Q: What surface does the binder cover on this target, a DUF952 domain-containing protein from Branchiibius?

A: A patch of strands with neighboring helices and loops, mostly near the end of the chain, where acidic side chains mix with polar and nonpolar ones. Every structure and binding outcome here is a computer prediction, not a laboratory measurement.

Q: Here is the target: MLIYKILRPAEWDQWQTESLFEGTPLDQQDGYVHCSTREQVPGTIDRFFAGETNLVIVTLDTDEFGDHVKWEDDFPHIYAALSLEDVVEASPYDEQTFSTP

And here is the starting minibinder: SALIRQIISLIIQIIRLKIQIVFLKQKLAEQEAEEEASGGKLTEKERRARKRDQRKLAVAKELIGEKIERIQQLIQLIRANPAAALSQ

The two are predicted to dock like this:
């Protein structure tokens, strides 16, 4: 199943530089990587990224993480650090792309 | 216009996915050659890595199909109302 991490440009640049993603500061505080389903992405952006531009959507596959993916309050959480090999795709966020089923 | 920029972005994304597919096919071919050289034996780590790469290849192909469908939808929006679609 595909799930999505929403990153600011600097966060995506840092991941590419370091090759390892241990989470944003919020993820590290909570102890897991916050992700969204496709349907949840617009709502997450409206709540936590309102008015921000140049956001990057990192596509991930839950099958690669096994039991490290937990569904809590209907949101997918990854209890592991990520590598660039875990990335299916990184693409610019486009509101119209995610408004279509 | 916003719709035209979106189409261009989707085309670029498709190109990146096609490049990724070429890389994955080369990586899988190298893994197959190494398996043959080792008498057909893979470690569990190597087996998992091959399965991951095979799945990434399949998902990349699926994503390309979805993006092509999205481009087709955007083209139909432009054709249906070109003055409004191109004015942004």
């Amino acid at each position: 199943m595909l799930i999505y991490k929403i990153l600011r440009p600097a966060e995506w640049d840092q991941w590419q530089t370091e090759s390892l993603f241990e989470g944003t500061p919020l993820d590290q505080q909570d102890g897991y990587v916050h992700c969204s389903t496709r349907e949840q992405v617009p709502g997450t952006i409206d709540r936590f990224f309102a008015g921000e531009t140049n956001l990057v959507i990192v596509t991930l596959d839950t099958d690669e993480f096994g039991d490290h993916v937990k569904w809590e309050d209907d949101f997918p959480h990854i209890y592991a650090a990520l590598s660039l090999e875990d990335v299916v795709e990184a693409s610019p966020y486009d509101e119209q792309t995610f408004s279509t089923p | 216009s916003a719709l035209i920029r979106q189409i261009i972005s989707l085309i670029i994304q498709i190109i990146r996915l096609k490049i990724q597919i070429v890389f994955l096919k080369q990586k899988l071919a190298e893994q197959e050659a190494e398996e043959e050289a080792s008498g057909g034996k893979l470690t569990e780590k190597e087996r998992r890595a091959r399965k991951r790469d095979q799945r990434k290849l399949a998902v990349a192909k699926e994503l390309i199909g979805e993006k092509i469908e999205r481009i087709q939808q955007l083209i139909q929006l432009i054709r249906a109302n070109p003055a409004a679609a191109l004015s942004q």

Assess whether R52H, R55E and K67N together damage binding.

A: They do; predicted binding suffers. All three remove positive charge from the binder's second helix, which may be unhelpful against an acidic surface. Neither the start nor this variant has a reliable placement on the target, so contacts cannot explain the result. The start remains the running best.

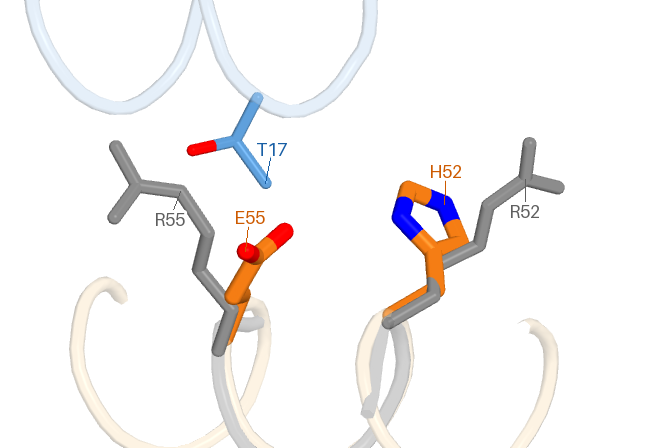
R55E and R52H near target T17, with the starting binder laid onto the variant's pose, old side chains in gray, new ones in orange and target residues in blue. These views use one predicted model apiece and draw its polar contacts as dashes; the discussion ignores those that don't recur across predictions.

Q: What is your verdict on A2R, V59I and G65P: a help, a hindrance or neither?

A: A large predicted help, and the binder now takes up a definite position. In its second helix, I59 rests against target L2 and V88, where isoleucine's extra carbon plausibly improves a nonpolar fit. Binder R2 and P65 make no lasting contact, but the credit cannot be divided among the three. This becomes the running best.

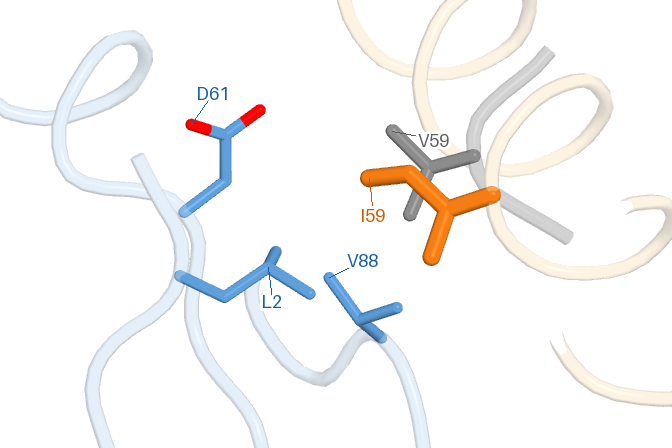
V59I with target L2, D61 and V88.

Q: Will Q13D let the binder engage the target more strongly?

A: No, less strongly in the prediction. Q13, in the binder's first helix, lies against target S91 and P92. The shorter aspartate hydrogen-bonds to S91 but brings a negative charge near target E89, a likely source of repulsion. Binder L17 also loses its contact with E89, and binder K56 its packing with target V88. Q13 stays.

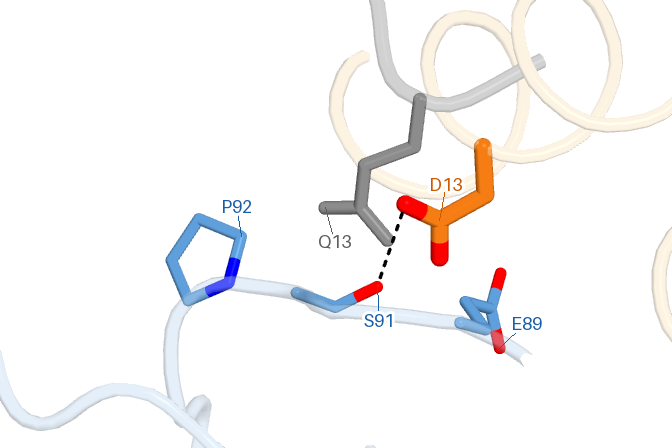
Q13D with target E89, S91 and P92.

Q: Would K45E be a gain or a loss?

A: Neither one, as modelled. This second-helix position has no consistent target contact with either charge. Elsewhere, binder K27 gains a salt bridge to target E85 while binder D53 comes near that same acid, effects that may offset each other. The running best is unchanged.

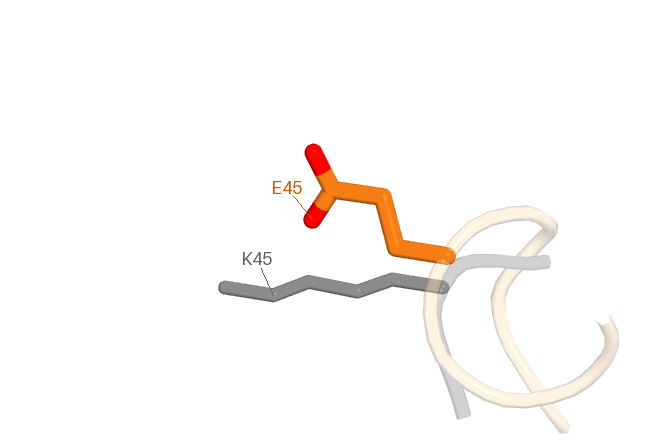
K45E, with no target residue near enough to draw.

Q: Assess whether L17K damages binding.

A: It does; predicted binding suffers badly. L17, in the binder's first helix, leans on target E89, and with lysine the binder has no reliable placement. A positive charge beside glutamate sounds attractive, but this spot seems to need leucine's nonpolar bulk against the glutamate's carbon chain. L17 stays.

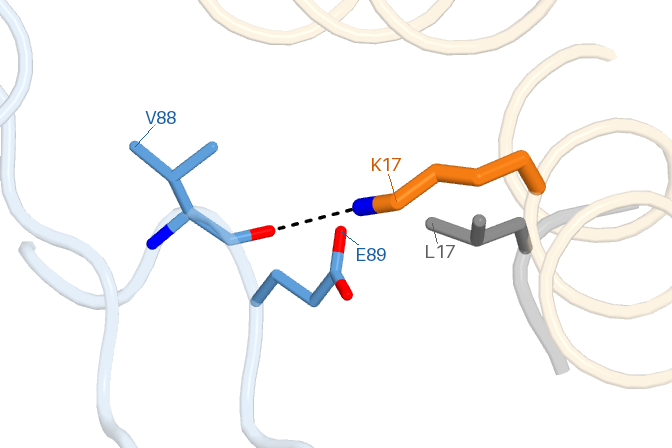
L17K with target V88 and E89.

Q: And E36K with R70L: help, hindrance or neither?

A: A help, by the prediction. In the binder's second helix, R70 lies along target Q96 and hydrogen-bonds to it; leucine trades that for packing against target T100. First-helix position 36 makes no lasting contact either way, though lysine could suit the target's negative charge. Binder K27 and D53 again approach target E85, one forming a salt bridge and the other bringing a like charge. Neither replacement is isolated, and both enter the running best.

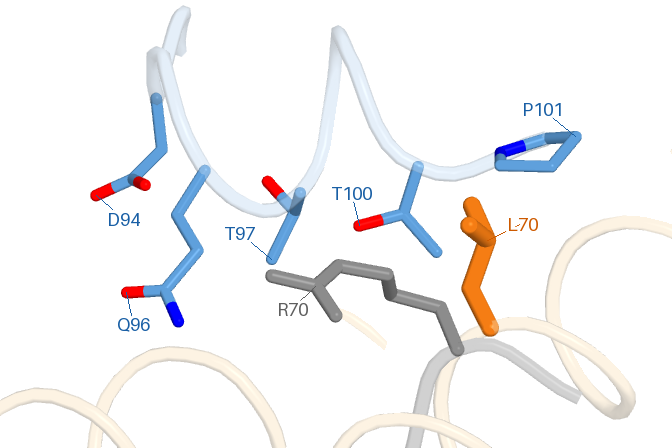
R70L with target D94, Q96, T97, T100 and P101.

Q: Will R52I make the binder engage more strongly?

A: No, it is predicted to engage far less strongly. From the binder's second helix, R52 lies against target E64 and E85 and forms a salt bridge with E85. Isoleucine has neither that reach nor that charge, which probably explains why the binding position becomes uncertain. R52 stays.

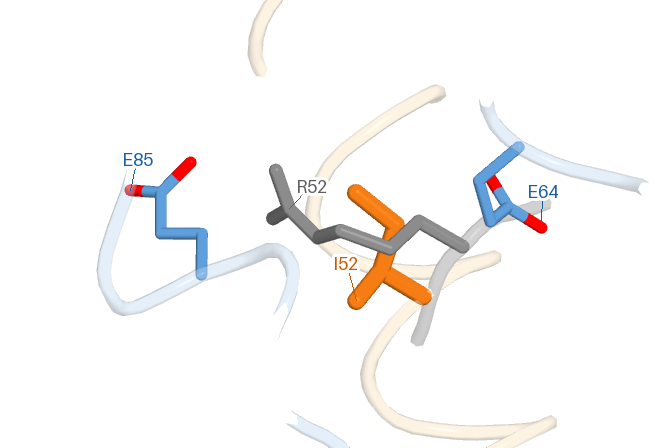
R52I with target E64 and E85.

Q: Would Q13F be a gain or a loss?

A: A large predicted loss. Binder Q13 sits against target S91 in the running best, whereas phenylalanine leaves no trustworthy pose. Its rigid ring may be too bulky or too nonpolar beside the small serine. It is not kept.

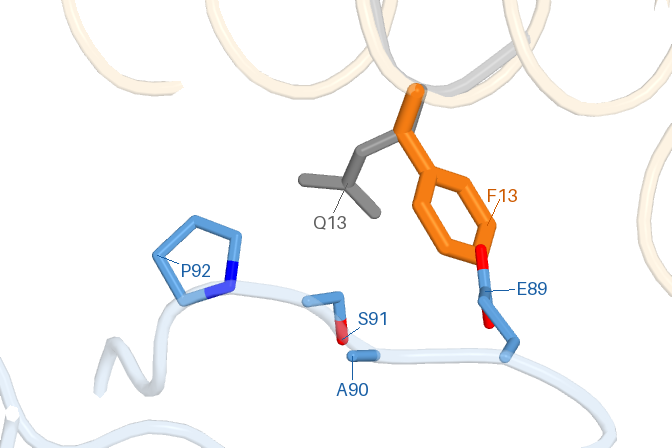
Q13F laid onto the earlier design's pose, with target E89, A90, S91 and P92.

Q: Assess whether Q13E, L63V and L74R damage binding.

A: They do, severely, and the model no longer places the binder reliably. Beforehand, binder Q13 meets target S91, while second-helix L63 and L74 meet target E89 and T97 respectively. Glutamate could repel E89, as aspartate seems to, valine shortens one nonpolar contact, and arginine puts charge into another. Any could be responsible, and none is kept.

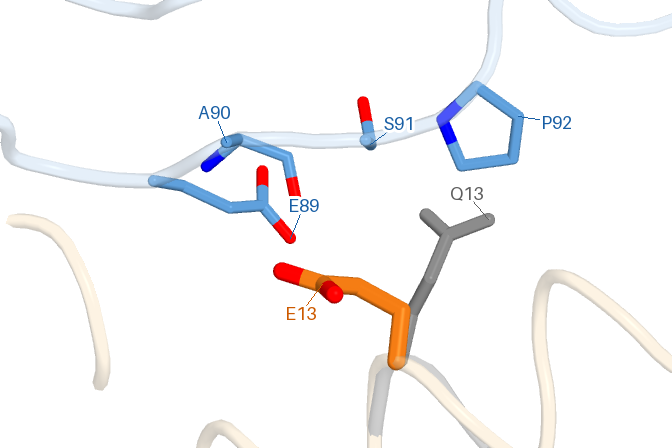
Q13E laid onto the earlier design's pose, with target E89, A90, S91 and P92.

Q: What is your verdict on Q13I?

A: A major predicted hindrance. Binder Q13's contact with target S91 gives way to an uncertain pose. Since acidic, aromatic and branched replacements all fare worse, the position appears to suit glutamine's combination of length, polarity and neutrality. Q13 stays.

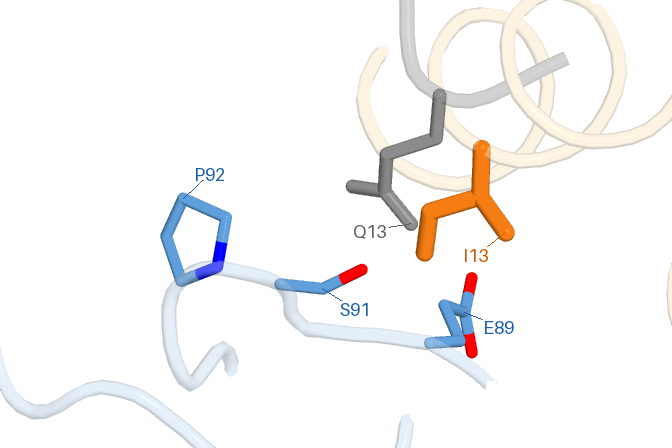
Q13I with target E89, S91 and P92.

Q: Will R52G, K56E and L77A strengthen engagement?

A: No, predicted engagement is much weaker, with no dependable pose. All three sit in the binder's second helix. Glycine removes R52's salt bridge to target E85 and may loosen the helix. K56 hydrogen-bonds to the backbone of target E85 and V87, and glutamate cannot donate such bonds. L77 only grazes target Q96, so it seems the least likely cause, though the effects are not separated. The running best stands.

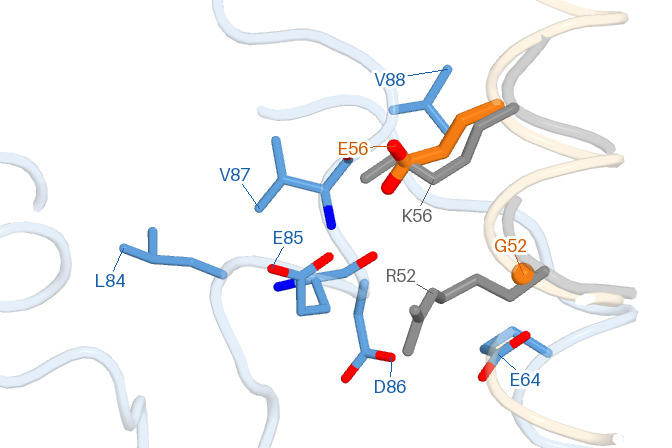
K56E and R52G laid onto the earlier design's pose, with target E64, L84, E85, D86, V87 and V88.

Q: Would R2A with V22I be a gain or a loss?

A: Neither, in the prediction. Near the start of the binder's first helix, R2 by now forms a salt bridge with target D94, which alanine gives up. Position 22, in the same helix, has no stable contact before or after, and binder L70 gains one with target T97. The salt bridge thus looks dispensable, unless the other changes compensate. Neither replacement is carried forward.

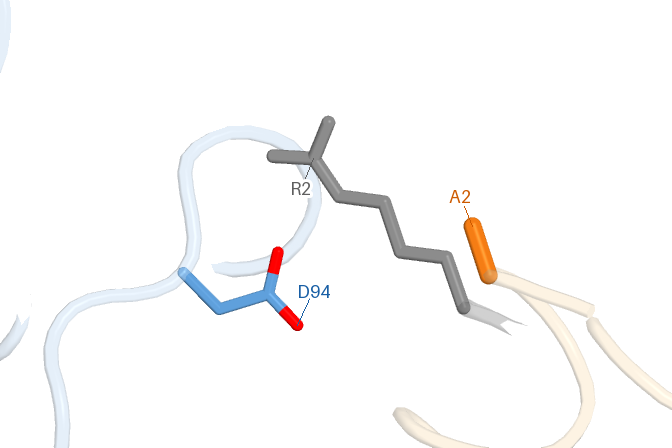
R2A with target D94.

Q: Assess whether K51E, I59L and Q73S damage binding.

A: They do; predicted binding falls sharply and the pose becomes unreliable. Of these second-helix residues, K51 has no lasting contact and Q73 just brushes target T100, but I59 nestles against target L2, D61 and V88. Leucine's different branching may fit poorly there, although the charge reversal at 51 could also matter. None is kept.

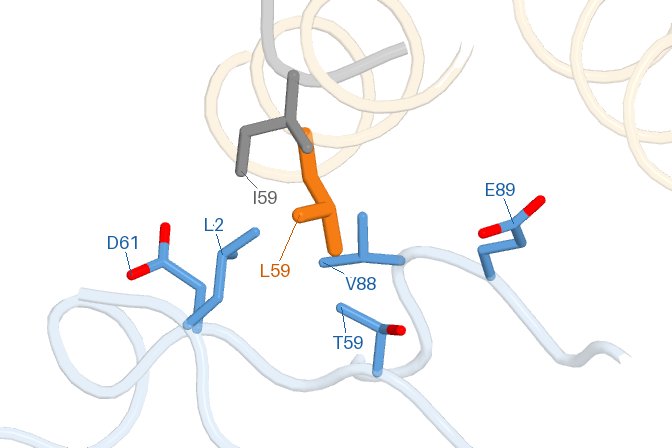
I59L laid onto the earlier design's pose, with target L2, T59, D61, V88 and E89.

Q: Is R16Q a help, a hindrance or neither?

A: A predicted help. Neither arginine nor glutamine at this position in the binder's first helix holds a contact with the target, so the contacts leave the gain unexplained. Q16 joins the running best.

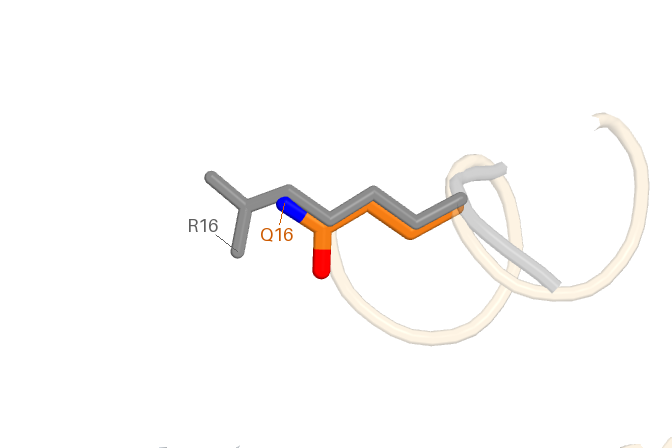
R16Q, with no target residue near enough to draw.

Q: Will R52Q, R55G and I59M let the binder engage more strongly?

A: No, far less strongly as modelled, and without a settled position. Binder R52 bridges to target E85, while R55, a helical turn along, bridges to target D61 and E64 and touches D63. Glutamine and glycine remove both charges, and flexible methionine alters I59's fit against target L2, D61 and V88. The lost salt bridges are a plausible cause, but no replacement is isolated. All are discarded.

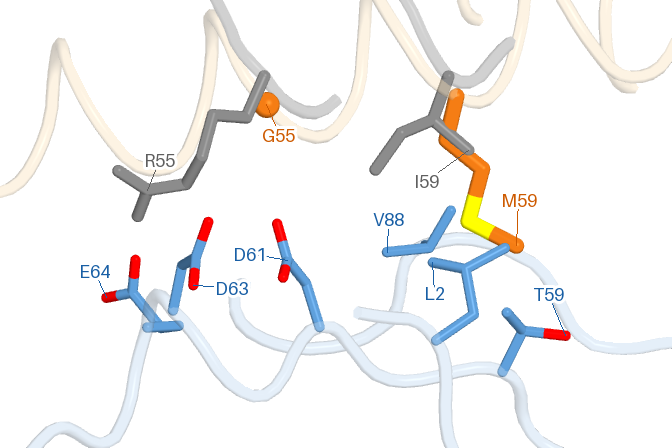
I59M and R55G laid onto the earlier design's pose, with target L2, T59, D61, D63, E64 and V88.

Q: Would I14V, E34A and E69A be a gain or a loss?

A: A predicted gain. Binder positions 14 and 34, in the first helix, and 69, in the second, make no persistent target contact before or after. Elsewhere, binder Q6 gains a hydrogen bond to target Q96. Removing two negative charges may ease the approach to an acidic surface, but that is an inference. All three enter the running best.

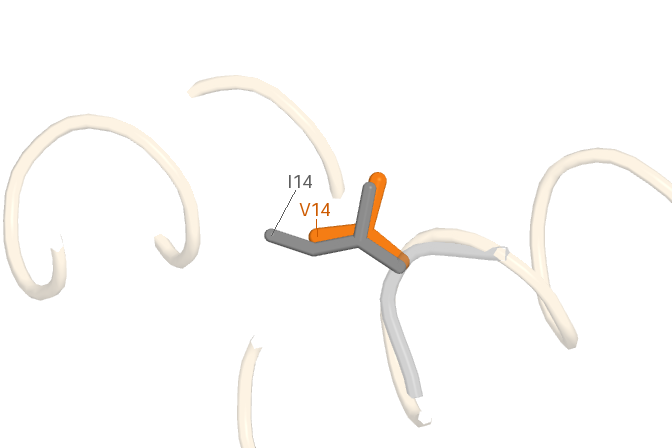
I14V, with no target residue near enough to draw.

Q: Which design is best overall?

A: That last variant, which is predicted to bind far better than the start and has a confidently modelled interface. It carries A2R, I14V, R16Q, E34A, E36K, V59I, G65P, E69A and R70L.

Its sequence is: SRLIRQIISLIIQVIQLKIQIVFLKQKLAEQEAAEKASGGKLTEKERRARKRDQRKLAIAKELIPEKIALIQQLIQLIRANPAAALSQ

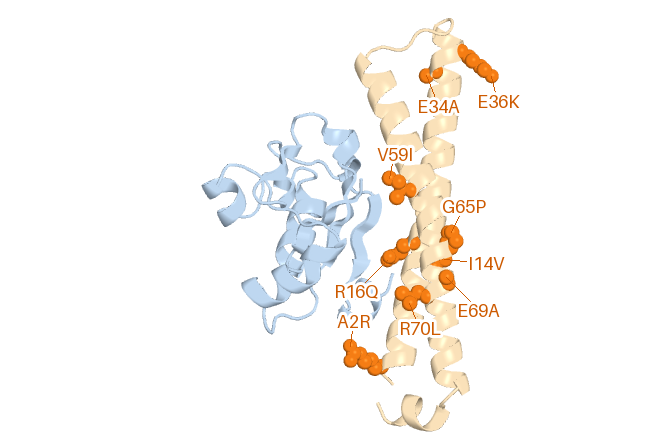
The whole final complex, with the target in pale blue, the binder in pale orange and side chains that differ from the start as orange spheres.

Q: What does this target want from a binder?

A: The predictions favor long, positive side chains along the binder's second helix: R52 at target E85, R55 at D61 and E64, K56 at the backbone of E85 and V87, and K67 at E89. Of these, only R52 is tested alone. They also favor nonpolar packing, with isoleucine at 59 against target L2 and V88, leucines at 17 and 63 against E89, and leucine at 70 against T100.

On the first helix, the modelled interface relies on neutral, polar glutamines: Q13 against target S91 and P92, Q6 hydrogen-bonding to D94 and Q96, and Q20 to the backbone of V88. Binder R2 also reaches target Q96, but looks optional.

The predictions argue against acidic or bulky nonpolar residues at binder position 13, lysine at 17, and removing the positive charges at 52, 55 and 56. Even similar side chains at 59 deserve caution, although those appear only alongside other replacements.